Substitutions in an antibody Fv modelled against a staphylococcal helix-turn-helix protein

The starting design was an antibody Fv that sat across helices and neighbouring loops of a helix-turn-helix domain-containing protein from Staphylococcus. All structures and effects described here came from computational prediction, and none was measured. Residues are numbered sequentially along each chain.

Target: MIERHKKLIKLFLSNPYTYLSANEIAEYLNVSNRTVRNDIKILNDKFENTIIKSAKSKGYVLNNQ

Starting design: VH: QVQLQQSGPDVVRPGVSVKISCKGSGYTFTDSYMHWVKQSHAKSLEWIGVIYPGDDDTKYNQKFKGKAAITVDKSSSTAYLELARLTSEDSAIYYCASGSVPSSFAYWGQGTSVTVSS VL: DIVLTQSPATLSVTPGDSVSLSCRASQTVGILFHWYQQKSHESPRLLIKYVFKLESGIPSRFSGSGSGTDFTLSINSVETEDFGMYFCQQRYGDQITFGAGTKLELK

Computed backbone of the complex, before any changes:
């Protein structure tokens, strides 16, 4: 697993009830919004589950199920 | 350059309401968050709430529910804070603050002093 | 509510000194943790975002560190323009709170 994906997982685990906008994640990881969306898709595909869910205008949050 | 220009100071009597304005320029008003922050005389900062003008989604600090109302006028790129039933404890400097993310305040208005005088 | 406790309340220093300002959270917070400077008669200014990332235009003598509940703002070789108030701020869920501030003043 690449280092950026480890940082992304760590970010959500440290903020398990906080909606994080694509802009916040992009700023933290120093990448584009598109890279953030792609990384989340890759992680969800890797775990064969939606471990990070999106909520339209709010951004992304850890799926605690 | 991003600027947030606030309305001038208010001296008001207890029990009335006040409405503070904050005009944003130099950025896309509907693509940024607008926060309001209270700074009391003791220099402490309290977050009042946030609005996302793009969809009017608004969140409040529980402490300020029933006290504060946050609105926007998108056509004038202006945010408003209305404070109801003022008491001396509402005397403070009120800031608007903006950013492209909801968690940090990259740009600040100059502040609006509200003085509640008996 | 998450309480941010800043210490010391006041730091009296001579230009050229290096200092550290502490901010302790009442519970673990994530990386949505930021520092602001407020000079006398001015609005706050964002200094550091996400614990350690310098905002554009902020001198490199400022740095941030920490995790969990303990966070530090460091100023290497204080300059006269650095005097003022410093606030920490966090977001957890829908909750945003500030520390009460540390005053950095000339000794």
């Amino acid at each position: 697993m690449i280092e950026r994906h480890k940082k992304l997982i760590k970010l959500f685990l440290s903020n398990p009830y906080t909606y994080l906008s694509a802009n916040e994640i992009a700023e933290y990881l120093n990448v584009s919004n598109r890279t953030v969306r792609n990384d989340i898709k890759i992680l969800n595909d890797k775990f064969e589950n939606t471990i990070i869910k999106s909520a339209k205008s709010k951004g992304y949050v850890l799926n605690n199920q | 350059q991003v600027q947030l220009q606030q309305s001038g100071p208010d001296v008001v009597r207890p029990g009335v309401s006040v409405k503070i304005s904050c005009k944003g320029s130099g950025y896309t008003f509907t693509d940024s968050y607008m926060h309001w922050v209270k700074q009391s005389h003791a220099k402490s900062l309290e977050w009042i709430g946030v609005i996302y003008p793009g969809d009017d989604d608004t969140k409040y600090n529980q402490k300020f529910k029933g006290k504060a109302a946050i609105t926007v006028d998108k056509s004038s790129s202006t945010a408003y804070l209305e404070l109801a039933r003022l008491t001396s404890e509402d005397s403070a400097i009120y800031y608007c603050a903006s950013g492209s993310v909801p968690s940090s305040f990259a740009y600040w208005g100059q502040g609006t002093s509200v003085t509640v005088s008996s | 509510d998450i309480v941010l406790t800043q210490s010391p309340a006041t730091l009296s220093v001579t230009p050229g000194d290096s200092v550290s300002l502490s901010c302790r959270a009442s519970q673990t917070v994530g990386i949505l943790f930021h520092w602001y400077q407020q000079k006398s008669h001015e609005s706050p200014r964002l200094l550091i975002k996400y614990v350690f990332k310098l905002e554009s235009g902020i001198p490199s003598r400022f740095s941030g560190s920490g995790s969990g509940t303990d966070f530090t703002l460091s100023i290497n070789s204080v300059e006269t323009e650095d005097f003022g108030m410093y606030f920490c701020q966090q977001r957890y869920g829908d909750q945003i709170t500030f520390g009460a501030g540390t005053k950095l003043e000339l000794k």

Heavy-chain CDR3, from Ser100 to Ser103, lay against target Asn23 and Glu24. Light-chain Ile31, Tyr50, Phe52 and Lys53 surrounded target Tyr28, and Leu32 rested on target Leu20. Light-chain Arg91 formed a salt bridge with target Glu24. Each variant was compared with its parent, the best design up to that point.

The first variant changed heavy-chain aspartate 57 to tyrosine and light-chain glycine 93 to lysine, and was predicted to strengthen binding. In CDR2, Tyr57 just reached target Ser57, where aspartate had made no steady contact. In CDR3, Lys93 exchanged a backbone hydrogen bond to target Thr18 for packing against Tyr17, whose ring could suit lysine's long hydrocarbon stem. Either substitution may have helped, and this variant became the parent.

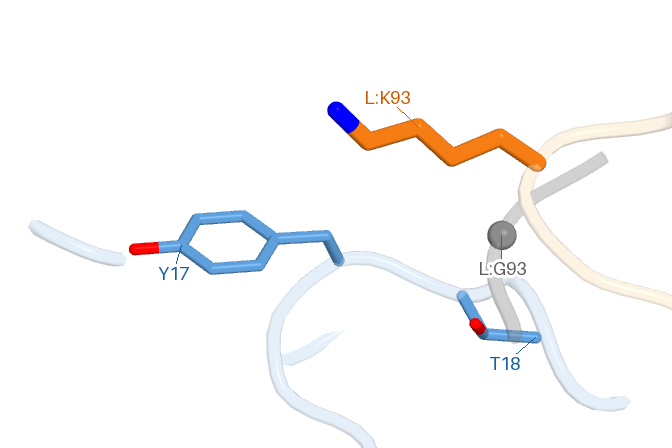
Light-chain glycine 93 to lysine near target Tyr17 and Thr18, with the old side chain gray, the new one orange and target residues blue. Throughout, dashed lines are the polar contacts of just the one model drawn; the description keeps to bonds found in a majority of the models.

Following substitution of heavy-chain proline 53 to valine, light-chain tyrosine 92 to histidine and light-chain aspartate 94 to glutamate, the complex showed improved predicted binding. Position 53 stayed clear of the target and position 92 remained marginal. Glu94, one methylene longer than aspartate, now lay against oppositely charged target Lys58. This may have outweighed the loss of the Arg91 salt bridge and Lys93 packing. All three substitutions were kept.

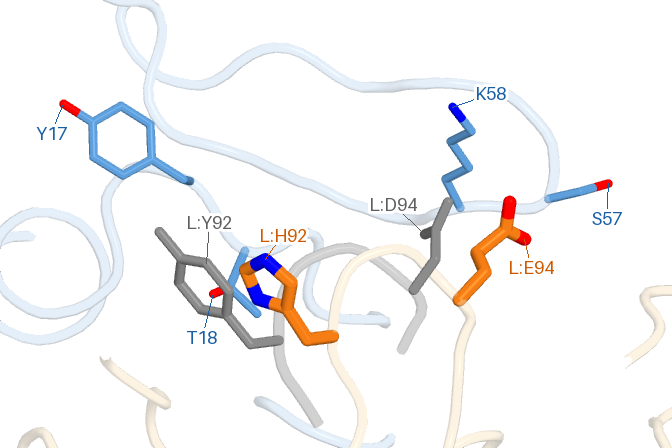
Light-chain tyrosine 92 to histidine and aspartate 94 to glutamate, with target Tyr17, Thr18, Ser57 and Lys58.

The variant with heavy-chain valine 101 to threonine and light-chain phenylalanine 52 to tyrosine was, as modelled, a weaker binder. Thr101 still met target Asn23 and Glu24, Tyr52 still met Tyr28, and the two recently lost contacts returned. The contacts therefore did not explain the decline, although each substitution added a hydroxyl that could be costly to bury. Neither was kept.

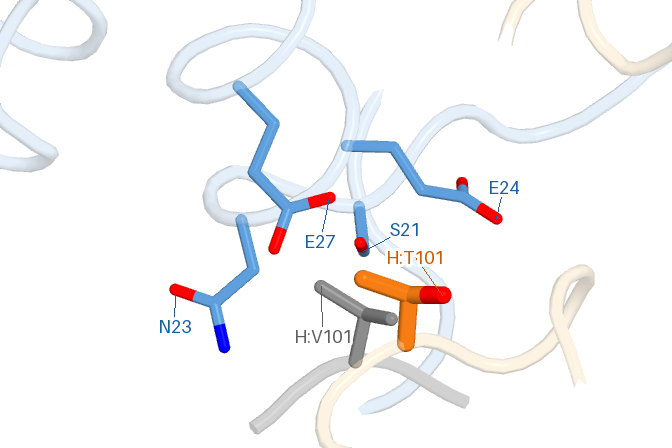
Heavy-chain valine 101 to threonine, with target Ser21, Asn23, Glu24 and Glu27.

With heavy-chain valine 101 to isoleucine alone, the predicted hold on the target loosened sharply. Valine had fitted against target Asn23 and Glu24, whereas the variant could not be placed reliably. One extra methylene apparently exceeded the available room, and valine was retained.

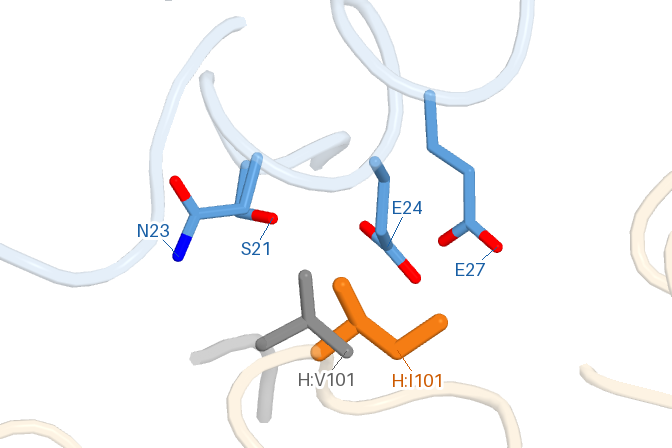
Heavy-chain valine 101 to isoleucine, with target Ser21, Asn23, Glu24 and Glu27.

Changing heavy-chain tyrosine 57 to arginine, light-chain glycine 30 to threonine and light-chain isoleucine 31 to threonine was predicted to weaken binding greatly. No dependable arrangement emerged. In the parent, Tyr57 lay on target Ser57, Gly30 grazed Asn15, and Ile31 covered Leu11 and Tyr28 while its backbone bonded to Asn15. Threonine may have served that hydrophobic patch poorly, but the three effects could not be separated. The parent stood.

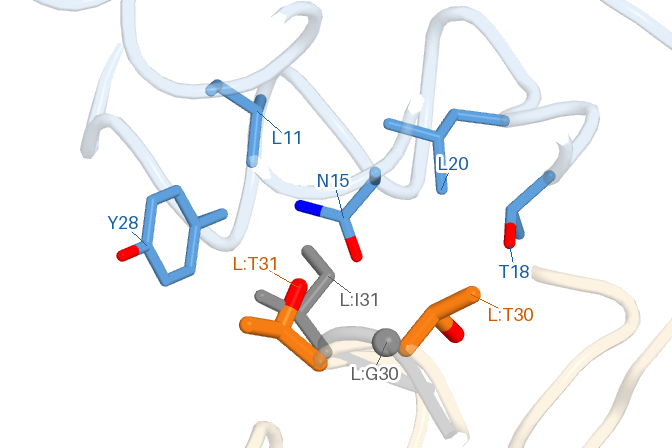
Light-chain glycine 30 and isoleucine 31, each to threonine, overlaid on the parent's pose near target Leu11, Asn15 and Tyr28.

After heavy-chain tyrosine 57 to histidine and serine 100 to glycine, the modelled complex showed severely impaired binding. His57 met target Lys58 instead of Ser57, and Gly100 kept the backbone hydrogen bond to Asn23. Light-chain Lys93 gained contacts with target Tyr17 and Thr18, while light-chain Lys53 lost its bond to the Tyr28 backbone. These shifts hardly explained so large a decline; a smaller ring or a more flexible loop may have contributed. The variant was discarded.

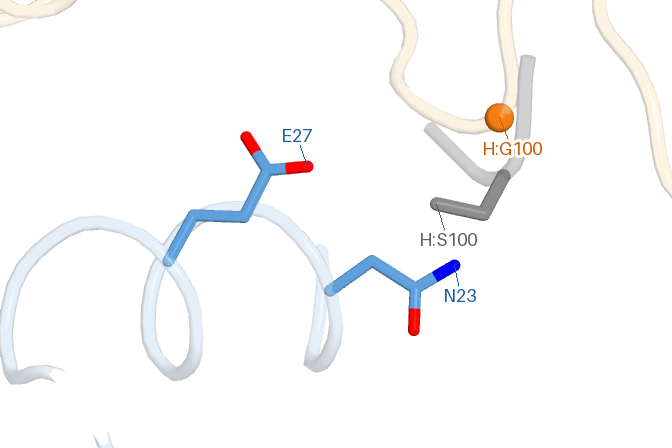
Heavy-chain serine 100 to glycine, with target Asn23 and Glu27.

The light-chain leucine 32 to glutamate variant was computed to be a far weaker binder, and its position on the target was uncertain. Leucine in CDR1 had rested against target Leu20 and Glu24. A carboxylate there would face both a hydrophobic side chain and a like charge, a plausible double penalty. Leucine stayed.

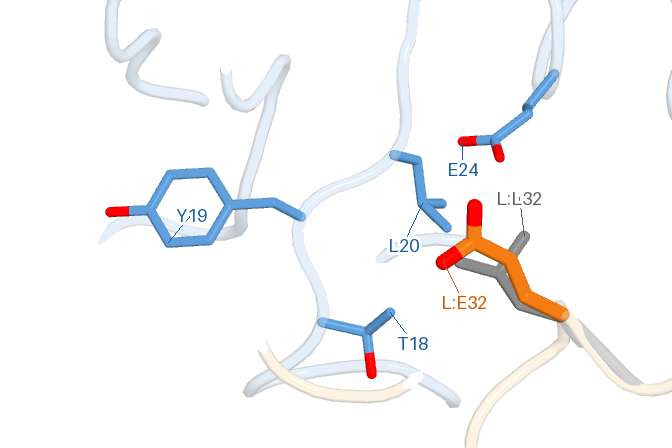
Light-chain leucine 32 to glutamate, overlaid on the parent's pose near target Leu20 and Glu24.

With light-chain arginine 91 to lysine, the predicted hold tightened. The parent's arginine only brushed target Tyr19, and lysine likewise only brushed Thr18 and Tyr19. Elsewhere, heavy-chain Tyr33 gained a hydrogen bond to the target Ser57 backbone, and light-chain Lys93 regained Tyr17. The slimmer cation perhaps let neighbouring loops settle. This variant became the parent.

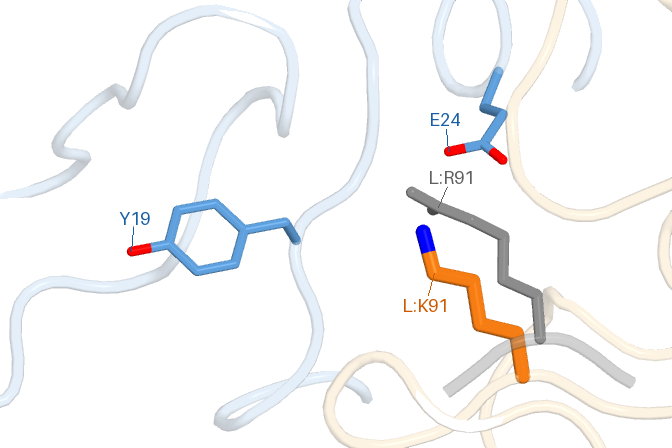
Light-chain arginine 91 to lysine, with target Tyr19 and Glu24.

Combining heavy-chain aspartate 55 to alanine, light-chain leucine 32 to methionine and light-chain glutamate 94 to aspartate was predicted to weaken binding markedly. The complex could not be modelled convincingly. Alanine could not reproduce Asp55's hydrogen bond to target Ser57, methionine altered the shape facing Leu20, and aspartate shortened the reach toward Lys58. Any of these could have mattered, and none was kept.

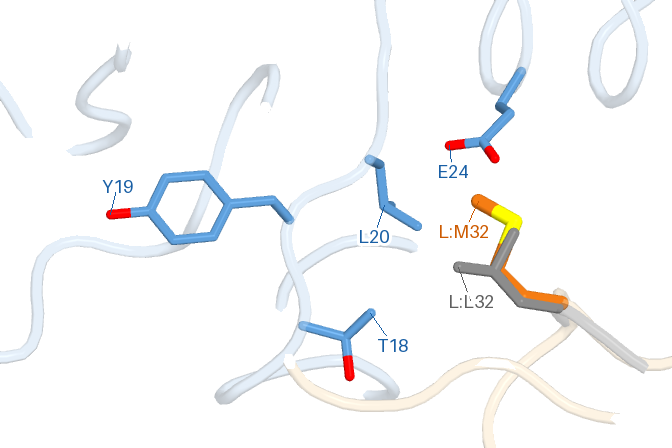
Light-chain leucine 32 to methionine, overlaid on the parent's pose near target Leu20 and Glu24.

Following heavy-chain valine 101 to leucine, proline 102 to alanine and serine 103 to glycine, predicted binding was greatly impaired, with no reliable placement. In the parent, Pro102 fitted against target Ser21 and Glu24, and Ser103 bonded to Glu24 through both backbone and side chain. The variant removed that hydroxyl and the rigid ring while again enlarging position 101, probably spoiling the loop's fit. The parent was retained.

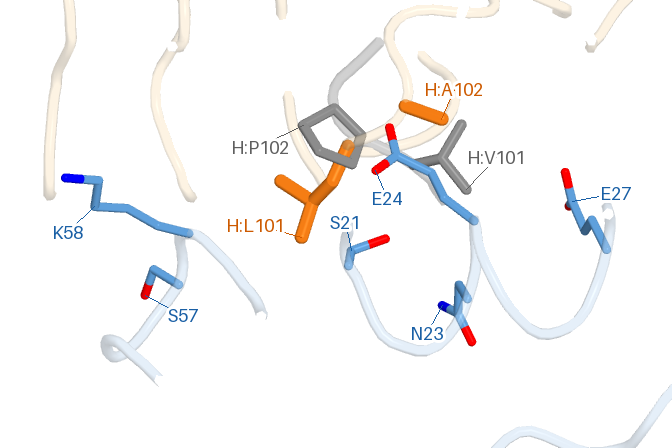
Heavy-chain valine 101 to leucine and proline 102 to alanine, with target Ser21, Asn23 and Glu24.

The variant carrying light-chain glycine 30 to isoleucine and glutamate 94 to aspartate was, in the model, a much weaker binder. Ile30 pressed on target Asn15, which glycine had only grazed, and neighbouring Ile31 lost its backbone bond to that residue. Asp94 scarcely reached target Lys58. Crowding at one site, shortening at the other, or both could have been responsible. Both substitutions were dropped.

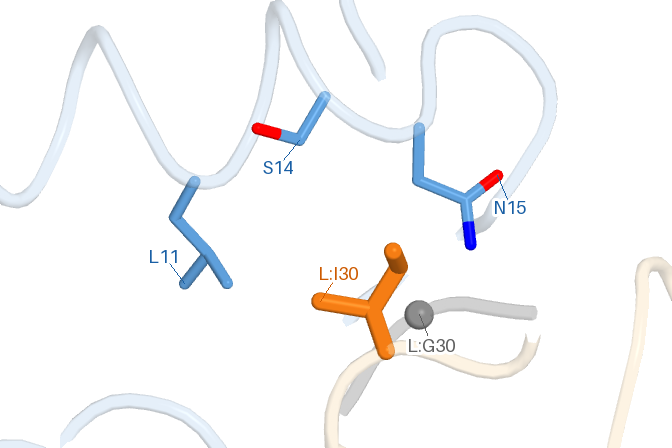
Light-chain glycine 30 to isoleucine, with target Leu11, Ser14 and Asn15.

With heavy-chain serine 100 to leucine and light-chain tyrosine 50 to lysine, the computed hold loosened drastically, leaving the arrangement unresolved. Tyr50 in CDR2 had spanned target Glu24, Glu27 and Tyr28 and hydrogen-bonded to Glu27. Lysine offered a complementary charge but no broad ring, while leucine may have crowded target Asn23. Neither was carried forward.

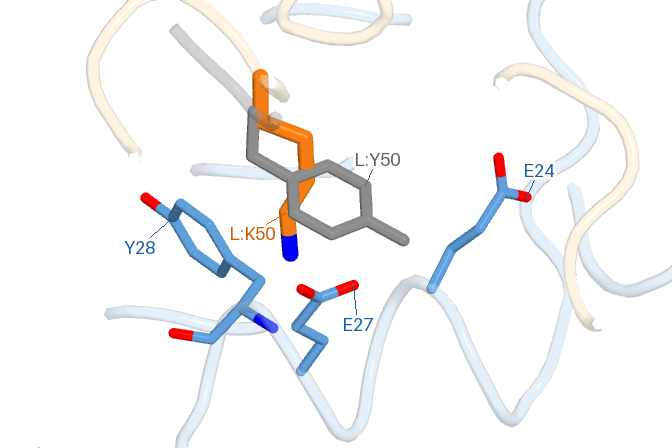
Light-chain tyrosine 50 to lysine, with target Glu24, Glu27 and Tyr28.

Changing heavy-chain glycine 54 to lysine and threonine 58 to isoleucine was predicted to strengthen binding. Neither CDR2 position touched the target steadily, before or after. Nearby Asp55 gained packing against target Ser57, while heavy-chain Tyr33 lost its bond there. The benefit was presumably indirect, perhaps through loop shape. This variant became the parent.

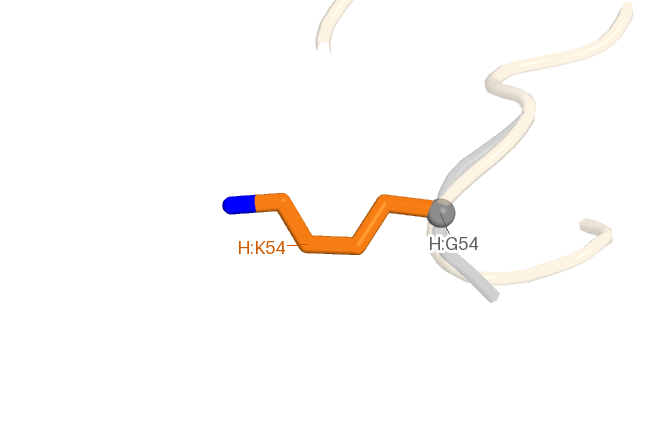
Heavy-chain glycine 54 to lysine, with no target residue close enough to be drawn.

Following light-chain phenylalanine 52 to tyrosine alone, predicted binding was essentially unchanged. Both rings lay against target Tyr28, and phenylalanine was retained. This suggested that heavy-chain Thr101 had caused the earlier paired decline, although the parents differed.

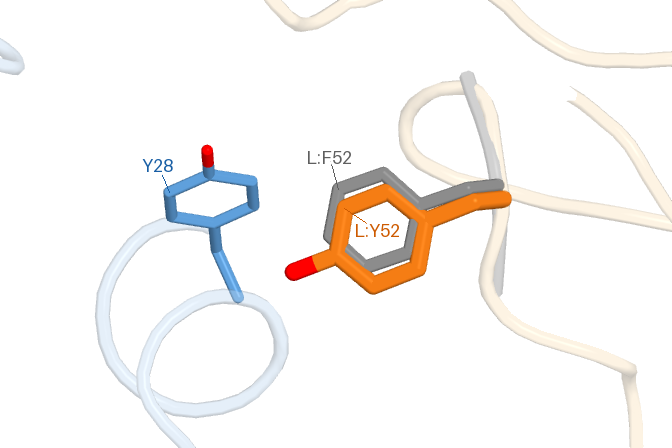
Light-chain phenylalanine 52 to tyrosine, with target Tyr28.

The variant with heavy-chain tyrosine 52 to histidine, light-chain isoleucine 31 to tryptophan and light-chain lysine 49 to histidine was modelled as a far weaker binder. His52 still met target Ser57. Trp31 spread beyond Leu11 and Tyr28 to Leu20, Glu24 and Ile25, bonding to the Leu11 backbone instead of Asn15, and light-chain Glu94 gained contacts with target Tyr19. However, His49 barely reached target Glu27, with which framework Lys49 had formed a salt bridge. That loss, or strain from the bulky indole, may have outweighed the added contacts. The parent stood.

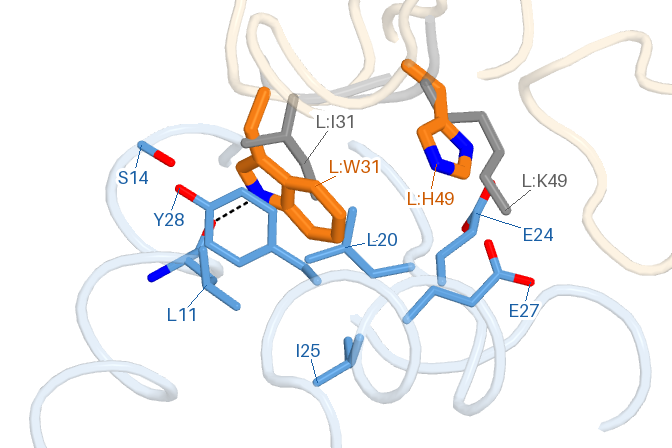
Light-chain isoleucine 31 to tryptophan and lysine 49 to histidine, with target Leu11, Leu20, Glu24, Ile25, Glu27 and Tyr28.

The best design carried heavy-chain Val53, Lys54, Tyr57 and Ile58 with light-chain Lys91, His92, Lys93 and Glu94. Its interface was confidently modelled, and it was predicted to bind far better than the starting design.

Final design: VH: QVQLQQSGPDVVRPGVSVKISCKGSGYTFTDSYMHWVKQSHAKSLEWIGVIYVKDDYIKYNQKFKGKAAITVDKSSSTAYLELARLTSEDSAIYYCASGSVPSSFAYWGQGTSVTVSS VL: DIVLTQSPATLSVTPGDSVSLSCRASQTVGILFHWYQQKSHESPRLLIKYVFKLESGIPSRFSGSGSGTDFTLSINSVETEDFGMYFCQQKHKEQITFGAGTKLELK

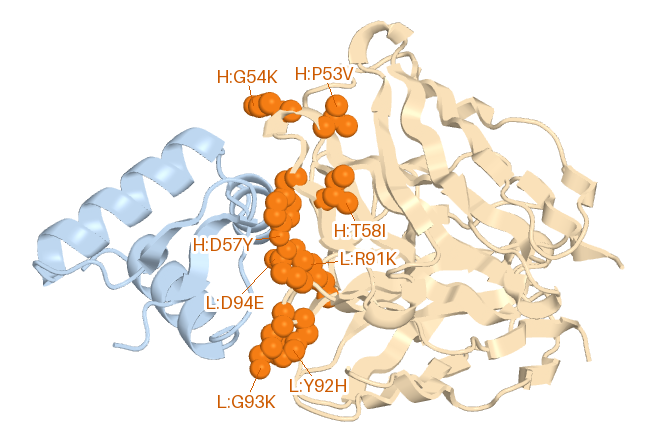
The whole final complex, with the target pale blue, the binder pale orange and side chains that differ from the start as orange spheres.

For this target, the predictions favored preserving the central interface and adjusting its edges. Target Asn23 and Glu24 were best served by compact heavy-chain Ser100, Val101, Pro102 and Ser103. Target Leu11, Leu20 and Tyr28 suited aliphatic light-chain Ile31 and Leu32 and an aromatic ring at 52, with Lys53 bonding to the nearby target backbone. Target Glu27 paired with light-chain Lys49 and Tyr50. At the edges, the favored design placed heavy-chain Tyr52, Asp55 and Tyr57 at target Ser57, light-chain Glu94 at Lys58 and Lys93 at Tyr17, with lysine preferred to arginine at light-chain 91. The clearest things to avoid were extra bulk at heavy-chain 101 and negative charge at light-chain 32. Polarity at heavy-chain 101, bulk at light-chain 30 or 31 and a shorter acid at light-chain 94 also appeared unfavorable, though they were tested only in combination.